# Improving a nanobody against a barstar-family protein, one round at a time

The target is a barstar (barnase inhibitor) domain-containing protein from Gallionellaceae.

Target sequence: MSGLCARLMKVSEAGVYRLNCSLDDLLNSADVNGFAVFEAKLPQGATKGEVLAELARVIKAPDWFGSNWDALIDSLCDLSWRPAPGYILLLSGDAPAKEELHEIFEAVVIFWKTQGRPFWIFYI

Starting nanobody, numbered straight along the chain like the target: EVQLVESGGGVVQPGGSLRLSCVASRIRLRAYLRAWYRQTPGNQRDWLATITRMGRTYYADSVKGRFTVSRDNAKNTVYLQMNSLRPEDTALYYCRDMLKDYWGQGTLVTVSS

Structure prediction before any mutation:
């Protein structure tokens, strides 16, 4: 198990990637390190609303979650209801508004780097 | 195409206060995740504070209790209120838009007696 899946604890390497190791290896490494894992599964042709709903569901967003991009980034930068030494978001399926979502994910990664905790996003 | 402009830097005595501003002059009305950093010569930029569009704030340990970040979304402006300033706070202060990864040119703060 070489590559990024073996280096989950390295904050400087956290980012947005296409998964290139087995999912089982990733999940085992996450479990050993106590990482929170969020697995989002988008239906084909998912709408913006469906993306927001699936992400809110997998992170167990609190009742105050508004269904918009601002609320999403605030929730992903909070996660006080799911404390962990690091985070992994797995994303499968077809996501609309790919530029906005990618920008949000990059901002979330940078934010958690400032907090000394890795946030990994893997497309599977 | 975000243009970020910092202002409010200057020379101040130890124990003094300054308020920095960061204005985004070409951003649409979309929300932005904004951060303050500072840099001394020969060193990397150090993260200080972040504010979300919804007003949640986060601080580096070195500035907690002394610095306060706030925002005025109508003016597309983020502020850094710096109190109890120390000589080690002397630095070039930068604003960053973390959604687009844009930086301003910086504003210089000098704390000396």

The structures and the changes in binding described here are what a computational model predicts; none of them was observed in an experiment.

1. Scoring of M98→L against the target placed it above the running best, a plain predicted gain. Position 98 is in CDR3, where the binder's M98 had packed against the target's I110. L98 kept that contact and added F111. Elsewhere, the binder's R53 moved its salt bridge from D70 to D74, and Y58 reached Q115 but lost a side-chain hydrogen bond to the backbone of C77. T52 also lost its hydrogen bond to D74. The gain may reflect how well a nonpolar leucine suits the greasy surface of I110 and F111. L98 was carried forward.

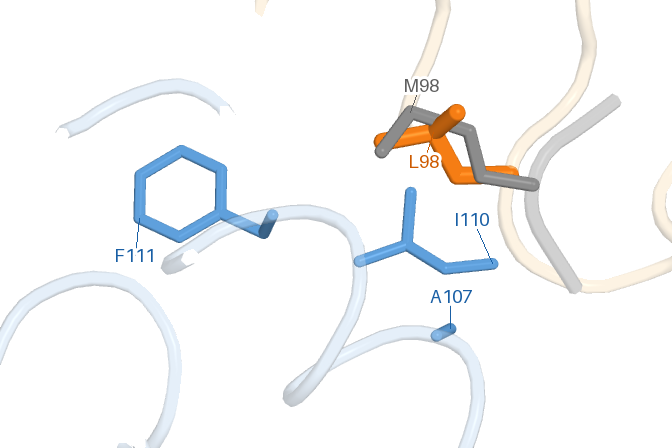
M98→L in close-up, with the old side chain in gray, the new one in orange and the target's A107, I110 and F111 in blue. These views use one predicted model apiece and draw its polar contacts as dashes; the text follows the consensus of the predictions, so the two can differ.

2. The L33→F substitution was predicted to hurt binding badly. Position 33 is in CDR1, and the binder's L33 had rested against the target's I73 and C77, in the nonpolar part of the interface. With F33 in place, the model could not settle on a trustworthy arrangement, so there are no new contacts to compare. Phenylalanine is also nonpolar, so greasiness was not what was missing; its larger ring may simply have been too bulky here. L33 stayed.

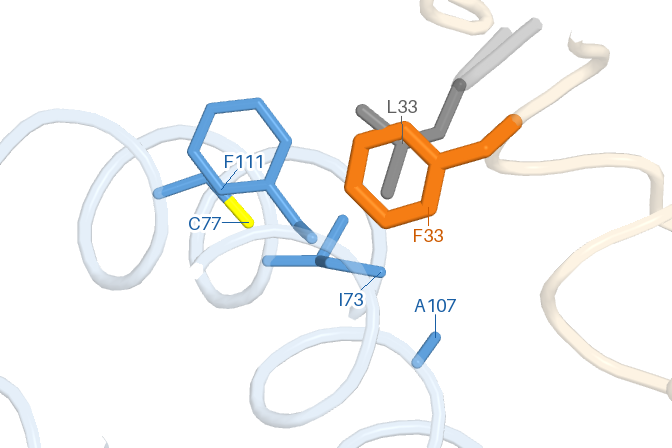
L33→F in close-up, with the target's I73, C77, A107 and F111.

3. K100→R on this binder was predicted to bind the target far more loosely. The binder's K100, in CDR3, had packed against the target's E103 and formed a salt bridge with it. Arginine carries the same positive charge, so a similar pairing might have been expected, yet no reliable placement emerged for R100. The contacts do not explain why so mild a change cost so much. K100 remained in the running best.

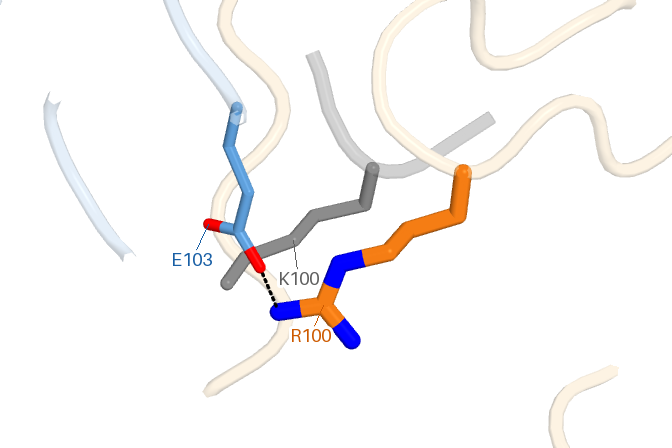
K100→R in close-up, with the target's E103.

4. Applied to this binder, Y58→N was predicted to be strongly detrimental to binding the target. Position 58 is in CDR2, where the binder's Y58 had packed against F111 and Q115 of the target. The model gave no dependable position for N58. Asparagine is small and polar, so it was probably a poor partner for the aromatic F111. The running best kept Y58.

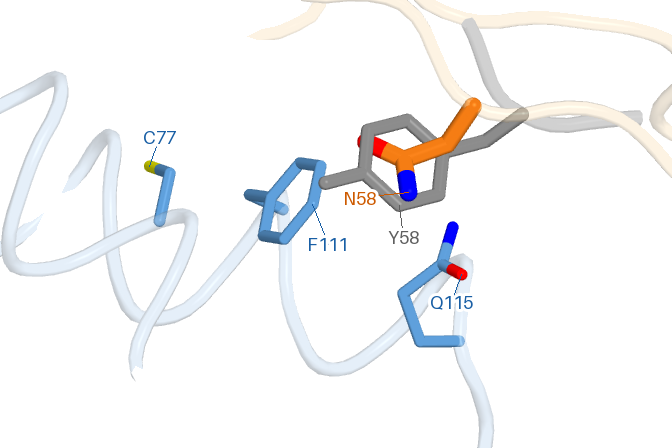
Y58→N in close-up, with the target's C77, F111 and Q115.

5. What Y32→K + M54→R did to predicted binding, relative to the running best, was improve it by a plain margin. Y32, in CDR1, had made no lasting contact with the target; K32 packed against D70 and formed a salt bridge with it. M54, in CDR2, had packed against D74, and R54 did the same. Both substitutions brought positive charge to a part of the target rich in acidic residues, which likely helped. The two were not tested apart, so neither can claim the gain. Both were carried forward.

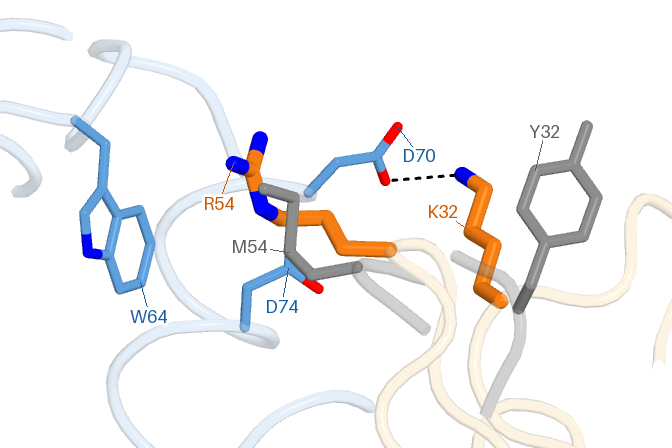
M54→R and Y32→K in close-up, with the target's W64, D70 and D74.

6. With K32→R + Y58→E applied, binding to the target was presumably much reduced. In CDR1, R32 kept the salt bridge with the target's D70 but lost the packing K32 had made there. In CDR2, E58 still packed against F111 and Q115, but the hydrogen bond from Y58's side chain to the backbone of C77 was gone. The neighboring R56 now made a hydrogen bond to that backbone and gave up its salt bridge with D78. A negative charge at 58 may have been unwelcome beside so acidic a surface, though the pair cannot be separated. Neither substitution was kept.

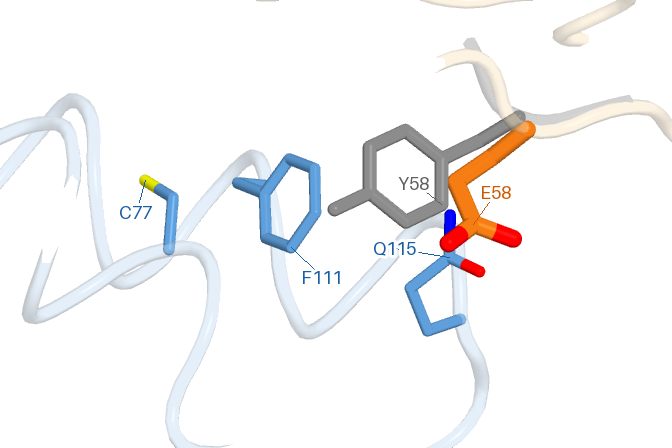
Y58→E in close-up, with the target's C77, F111 and Q115.

7. Scoring of Y58→Q + L99→V against the target placed it far below the running best, as predicted. In CDR2, Q58 held on to F111 and Q115 but lost Y58's hydrogen bond to the backbone of C77, while R56 gained one there. In CDR3, the binder's L99 had packed against the target's I73, E103 and I104; V99 made only slight contact with I73, E103 and A107. Valine is shorter than leucine, which may explain the thinner contact. How much each substitution contributed is unknown. The running best was unchanged.

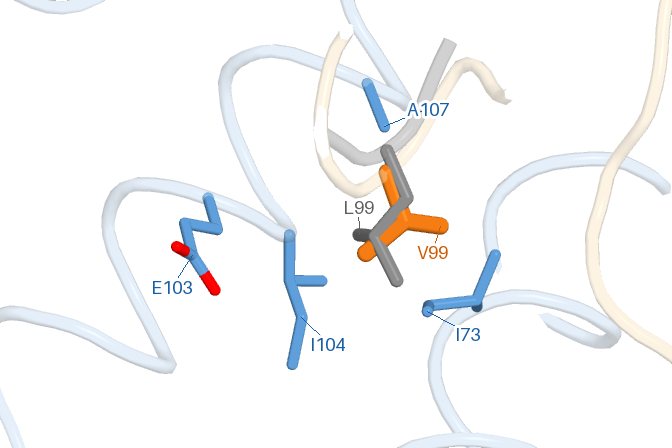
L99→V in close-up, with the target's I73, E103, I104 and A107.

8. The R96→F substitution was predicted to hurt binding severely. The binder's R96, in CDR3, had packed against the target's I110. A nonpolar phenylalanine might seem a natural partner for isoleucine, but the model found no convincing position for F96. The old contact alone does not account for the size of the loss. R96 was retained.

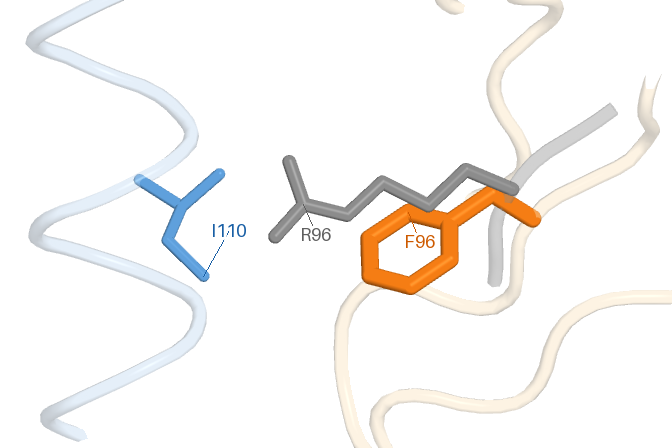
R96→F in close-up, with the target's I110.

9. R53→Y on this binder was predicted to bind the target more loosely, a plain loss. In CDR2, the binder's R53 had packed against D70 and held a salt bridge with D74. Y53 only grazed those two aspartates, and the binder's L33 lost its contact with F111. The likely reason is charge: tyrosine is neutral and cannot replace arginine's salt bridge with an acidic residue. The running best kept R53.

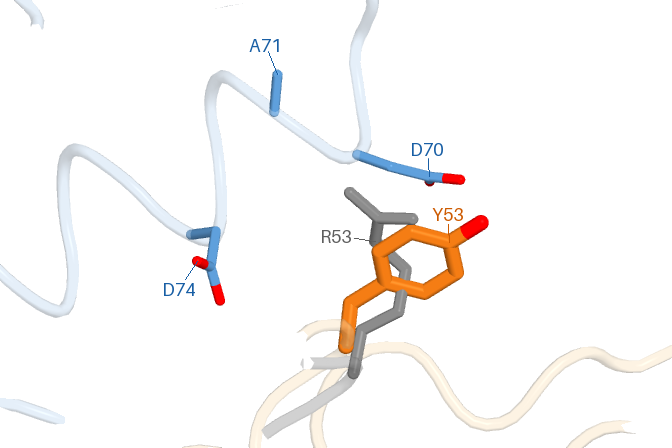
R53→Y in close-up, with the target's D70, A71 and D74.

10. Applied to this binder, L33→W was predicted to be highly detrimental to binding the target. L33, in CDR1, had packed against the target's F111. W33 touched more of the target, reaching I73 and C77 as well as F111. Over in CDR3, however, L98 lost its packing on I110, and K100 lost its packing on E103. The bulky tryptophan may have gained its own contacts at its neighbors' expense. L33 stayed in place.

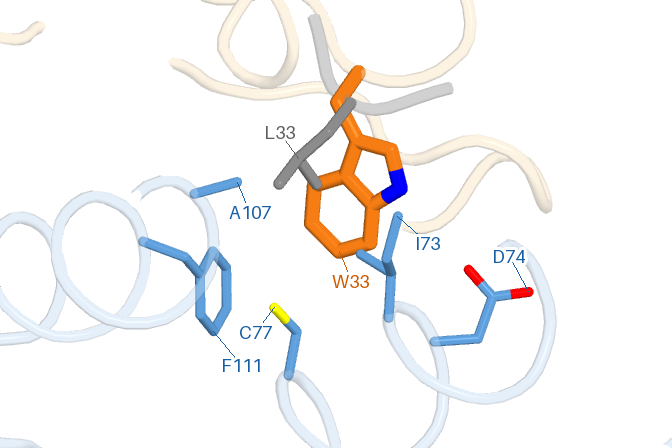
L33→W in close-up, with the target's I73, D74, C77, A107 and F111.

11. What R56→M + Y58→L did to predicted binding, relative to the running best, was reduce it sharply. Both positions are in CDR2. The binder's R56 had formed a salt bridge with the target's D78, while Y58 had packed against F111 and Q115 and hydrogen-bonded to the backbone of C77. Neither M56 nor L58 was placed with any certainty. Methionine has no charge to offer D78, which is a plausible part of the loss, but the share due to each substitution is unknown. Neither went forward.

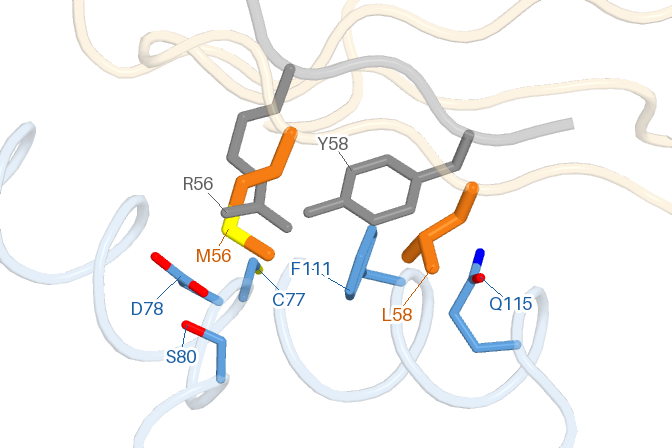
Y58→L and R56→M in close-up, with the target's C77, D78, S80, F111 and Q115.

12. With Y58→D + L98→F applied, binding to the target was presumably reduced by a large margin. In CDR2, Y58 had packed against F111 and Q115 and hydrogen-bonded to the backbone of C77. In CDR3, L98 had packed against I110 and F111. The model was unsure of the placement of both D58 and F98. Aspartate brings a negative charge toward an already acidic target, a likely handicap, though F98 may have done harm too. The running best kept Y58 and L98.

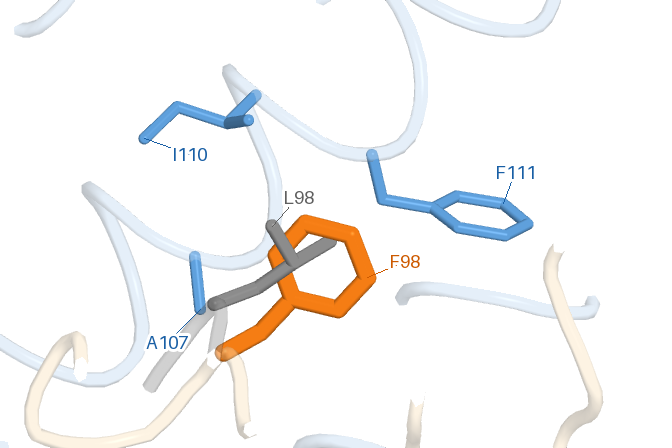
L98→F in close-up, with the target's A107, I110 and F111.

13. Scoring of Y58→I + L99→T against the target placed it far below the running best, by prediction. The binder's Y58, in CDR2, had contacted F111, Q115 and the backbone of C77; its L99, in CDR3, had packed against I73, E103 and I104. No firm position was found for I58 or T99. Threonine is smaller and more polar than leucine, so it probably suited I73 and I104 less well. I58 was not tried alone, so its part remains open. Both substitutions were dropped.

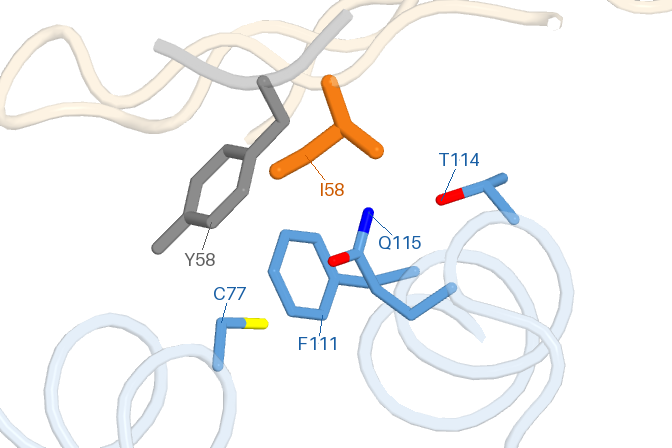
Y58→I in close-up, with the target's C77, F111, T114 and Q115.

14. The Y58→V + D101→N substitution was predicted to help binding, a plain gain. In CDR2, V58 kept the packing on the target's F111 and Q115 but gave up tyrosine's hydrogen bond to the backbone of C77. D101, in CDR3, had no lasting contact with the target, and neither did N101. Elsewhere, the binder's L33 added packing on I73, and W47, in the framework, added Q115. Losing a negative charge at 101 may have eased the approach to an acidic target, but the pair was not split, so the credit stays shared. Both were carried forward.

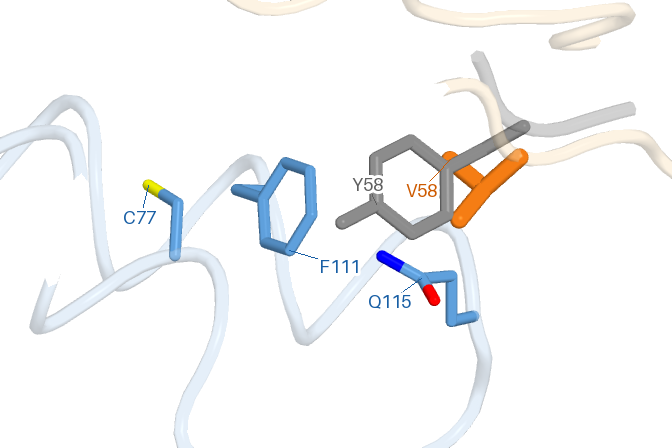
Y58→V in close-up, with the target's C77, F111 and Q115.

15. L98→I + L99→A on this binder was predicted to bind the target far more loosely. Both residues are in CDR3. I98 kept L98's packing on I110 and added A107. A99 fared differently: where L99 had packed against I73, E103 and I104, alanine made only faint contact with E103 and A107. Its small side chain probably left that nonpolar surface poorly covered, though I98 cannot be cleared of blame. L98 and L99 were retained.

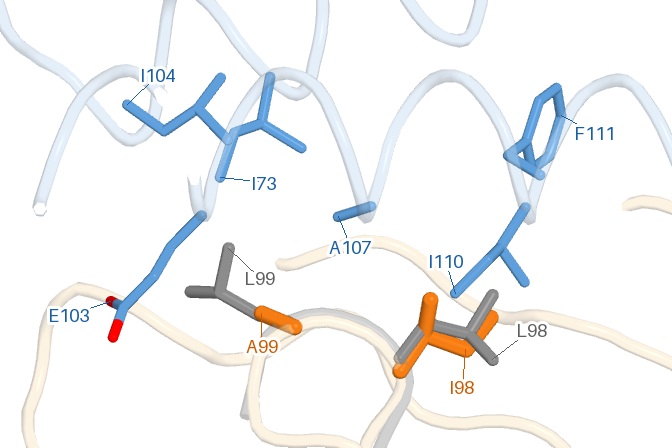
L99→A and L98→I in close-up, with the target's I73, E103, I104, A107, I110 and F111.

16. Applied to this binder, R54→K + R96→L was predicted to be severely detrimental to binding the target. The binder's R54, in CDR2, had packed against W64 and D74; its R96, in CDR3, had packed against I110. Neither K54 nor L96 received a believable placement. Lysine keeps the positive charge at 54, while leucine removes the one at 96, but the contacts do not show which change did the damage. The running best kept both arginines.

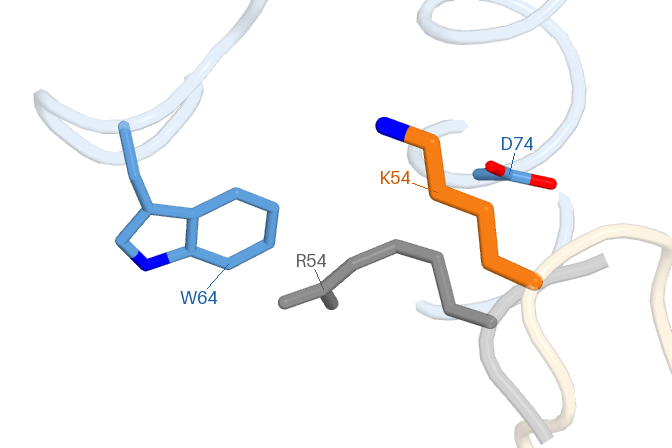
R54→K in close-up, with the target's W64 and D74.

17. What K32→Y + L99→V did to predicted binding, relative to the running best, was reduce it greatly. In CDR1, Y32 packed against D70 and I73 but lost lysine's salt bridge with D70. In CDR3, V99 touched only A107, where L99 had covered I73, E103 and I104. The binder's L33 also lost F111, and W47 lost Q115. A lost charge pair and a shorter nonpolar side chain could each have contributed. K32 and L99 stayed.

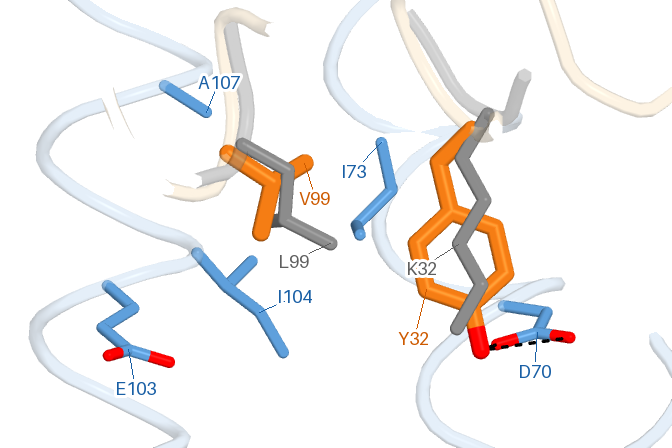
L99→V and K32→Y in close-up, with the target's D70, I73, E103, I104 and A107.

18. With T50→Y + R56→S applied, binding to the target was presumably much reduced. Both positions are in CDR2. The binder's small T50 had packed against F111, and its R56 had packed against D78. The model could not place Y50 or S56 with assurance. Serine is short and uncharged, so it could not offer D78 what arginine does, while the much larger Y50 may have been hard to fit; the two effects cannot be told apart. Neither was adopted.

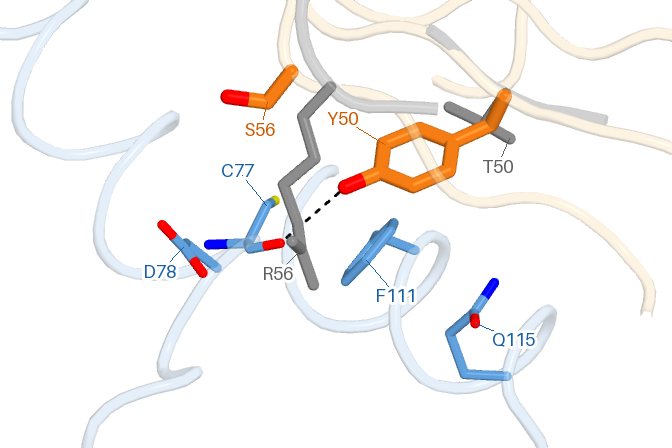
T50→Y and R56→S in close-up, with the target's C77, D78, F111 and Q115.

The overall best was therefore the design from round 14, carrying Y32→K, M54→R, Y58→V, M98→L and D101→N. It was predicted to bind far better than the starting nanobody.

Final sequence: EVQLVESGGGVVQPGGSLRLSCVASRIRLRAKLRAWYRQTPGNQRDWLATITRRGRTVYADSVKGRFTVSRDNAKNTVYLQMNSLRPEDTALYYCRDLLKNYWGQGTLVTVSS

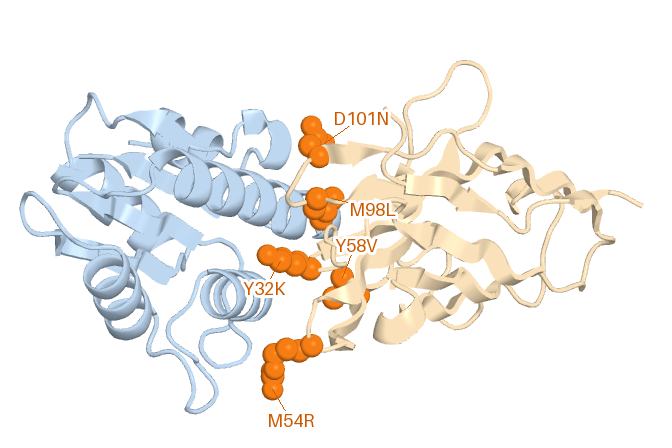
The whole final complex, with the target in pale blue, the binder in pale orange and the side chains that differ from the start as orange spheres.

What this target wants from a binder, as far as the predictions go, is positive charge around a nonpolar center. The target's D70, D74, D78 and E103 favor basic side chains. In the final model, K32 pairs with D70, R53 with D74 and K100 with E103, while R54 and R56 pack against D74 and D78. Neutral residues at 53 were predicted to be worse when tyrosine was tried alone; at 32 and 56 they lost only in combination, so that evidence is weaker. Lysine and arginine should not be treated as interchangeable: K100→R alone was predicted to be very costly.

The center of the target's surface, I73, C77, I104, I110 and F111, favors nonpolar side chains of the right size. The predictions support leucine at 33, where both larger aromatics failed alone, and leucine at 98, which beat methionine. They also favor leucine at 99, where valine, threonine and alanine all appeared in losing pairs. Position 58 is the subtlest. Valine was in a winning pair, asparagine lost alone, and the acidic, glutamine, leucine and isoleucine versions lost in company, so being nonpolar is not enough by itself.

The predictions also favor leaving R96 alone, although its contact with I110 does not explain why, and being wary of bulk at T50. They advise against adding negative charge at the interface, with the caution that both acidic trials at 58 came with a second substitution.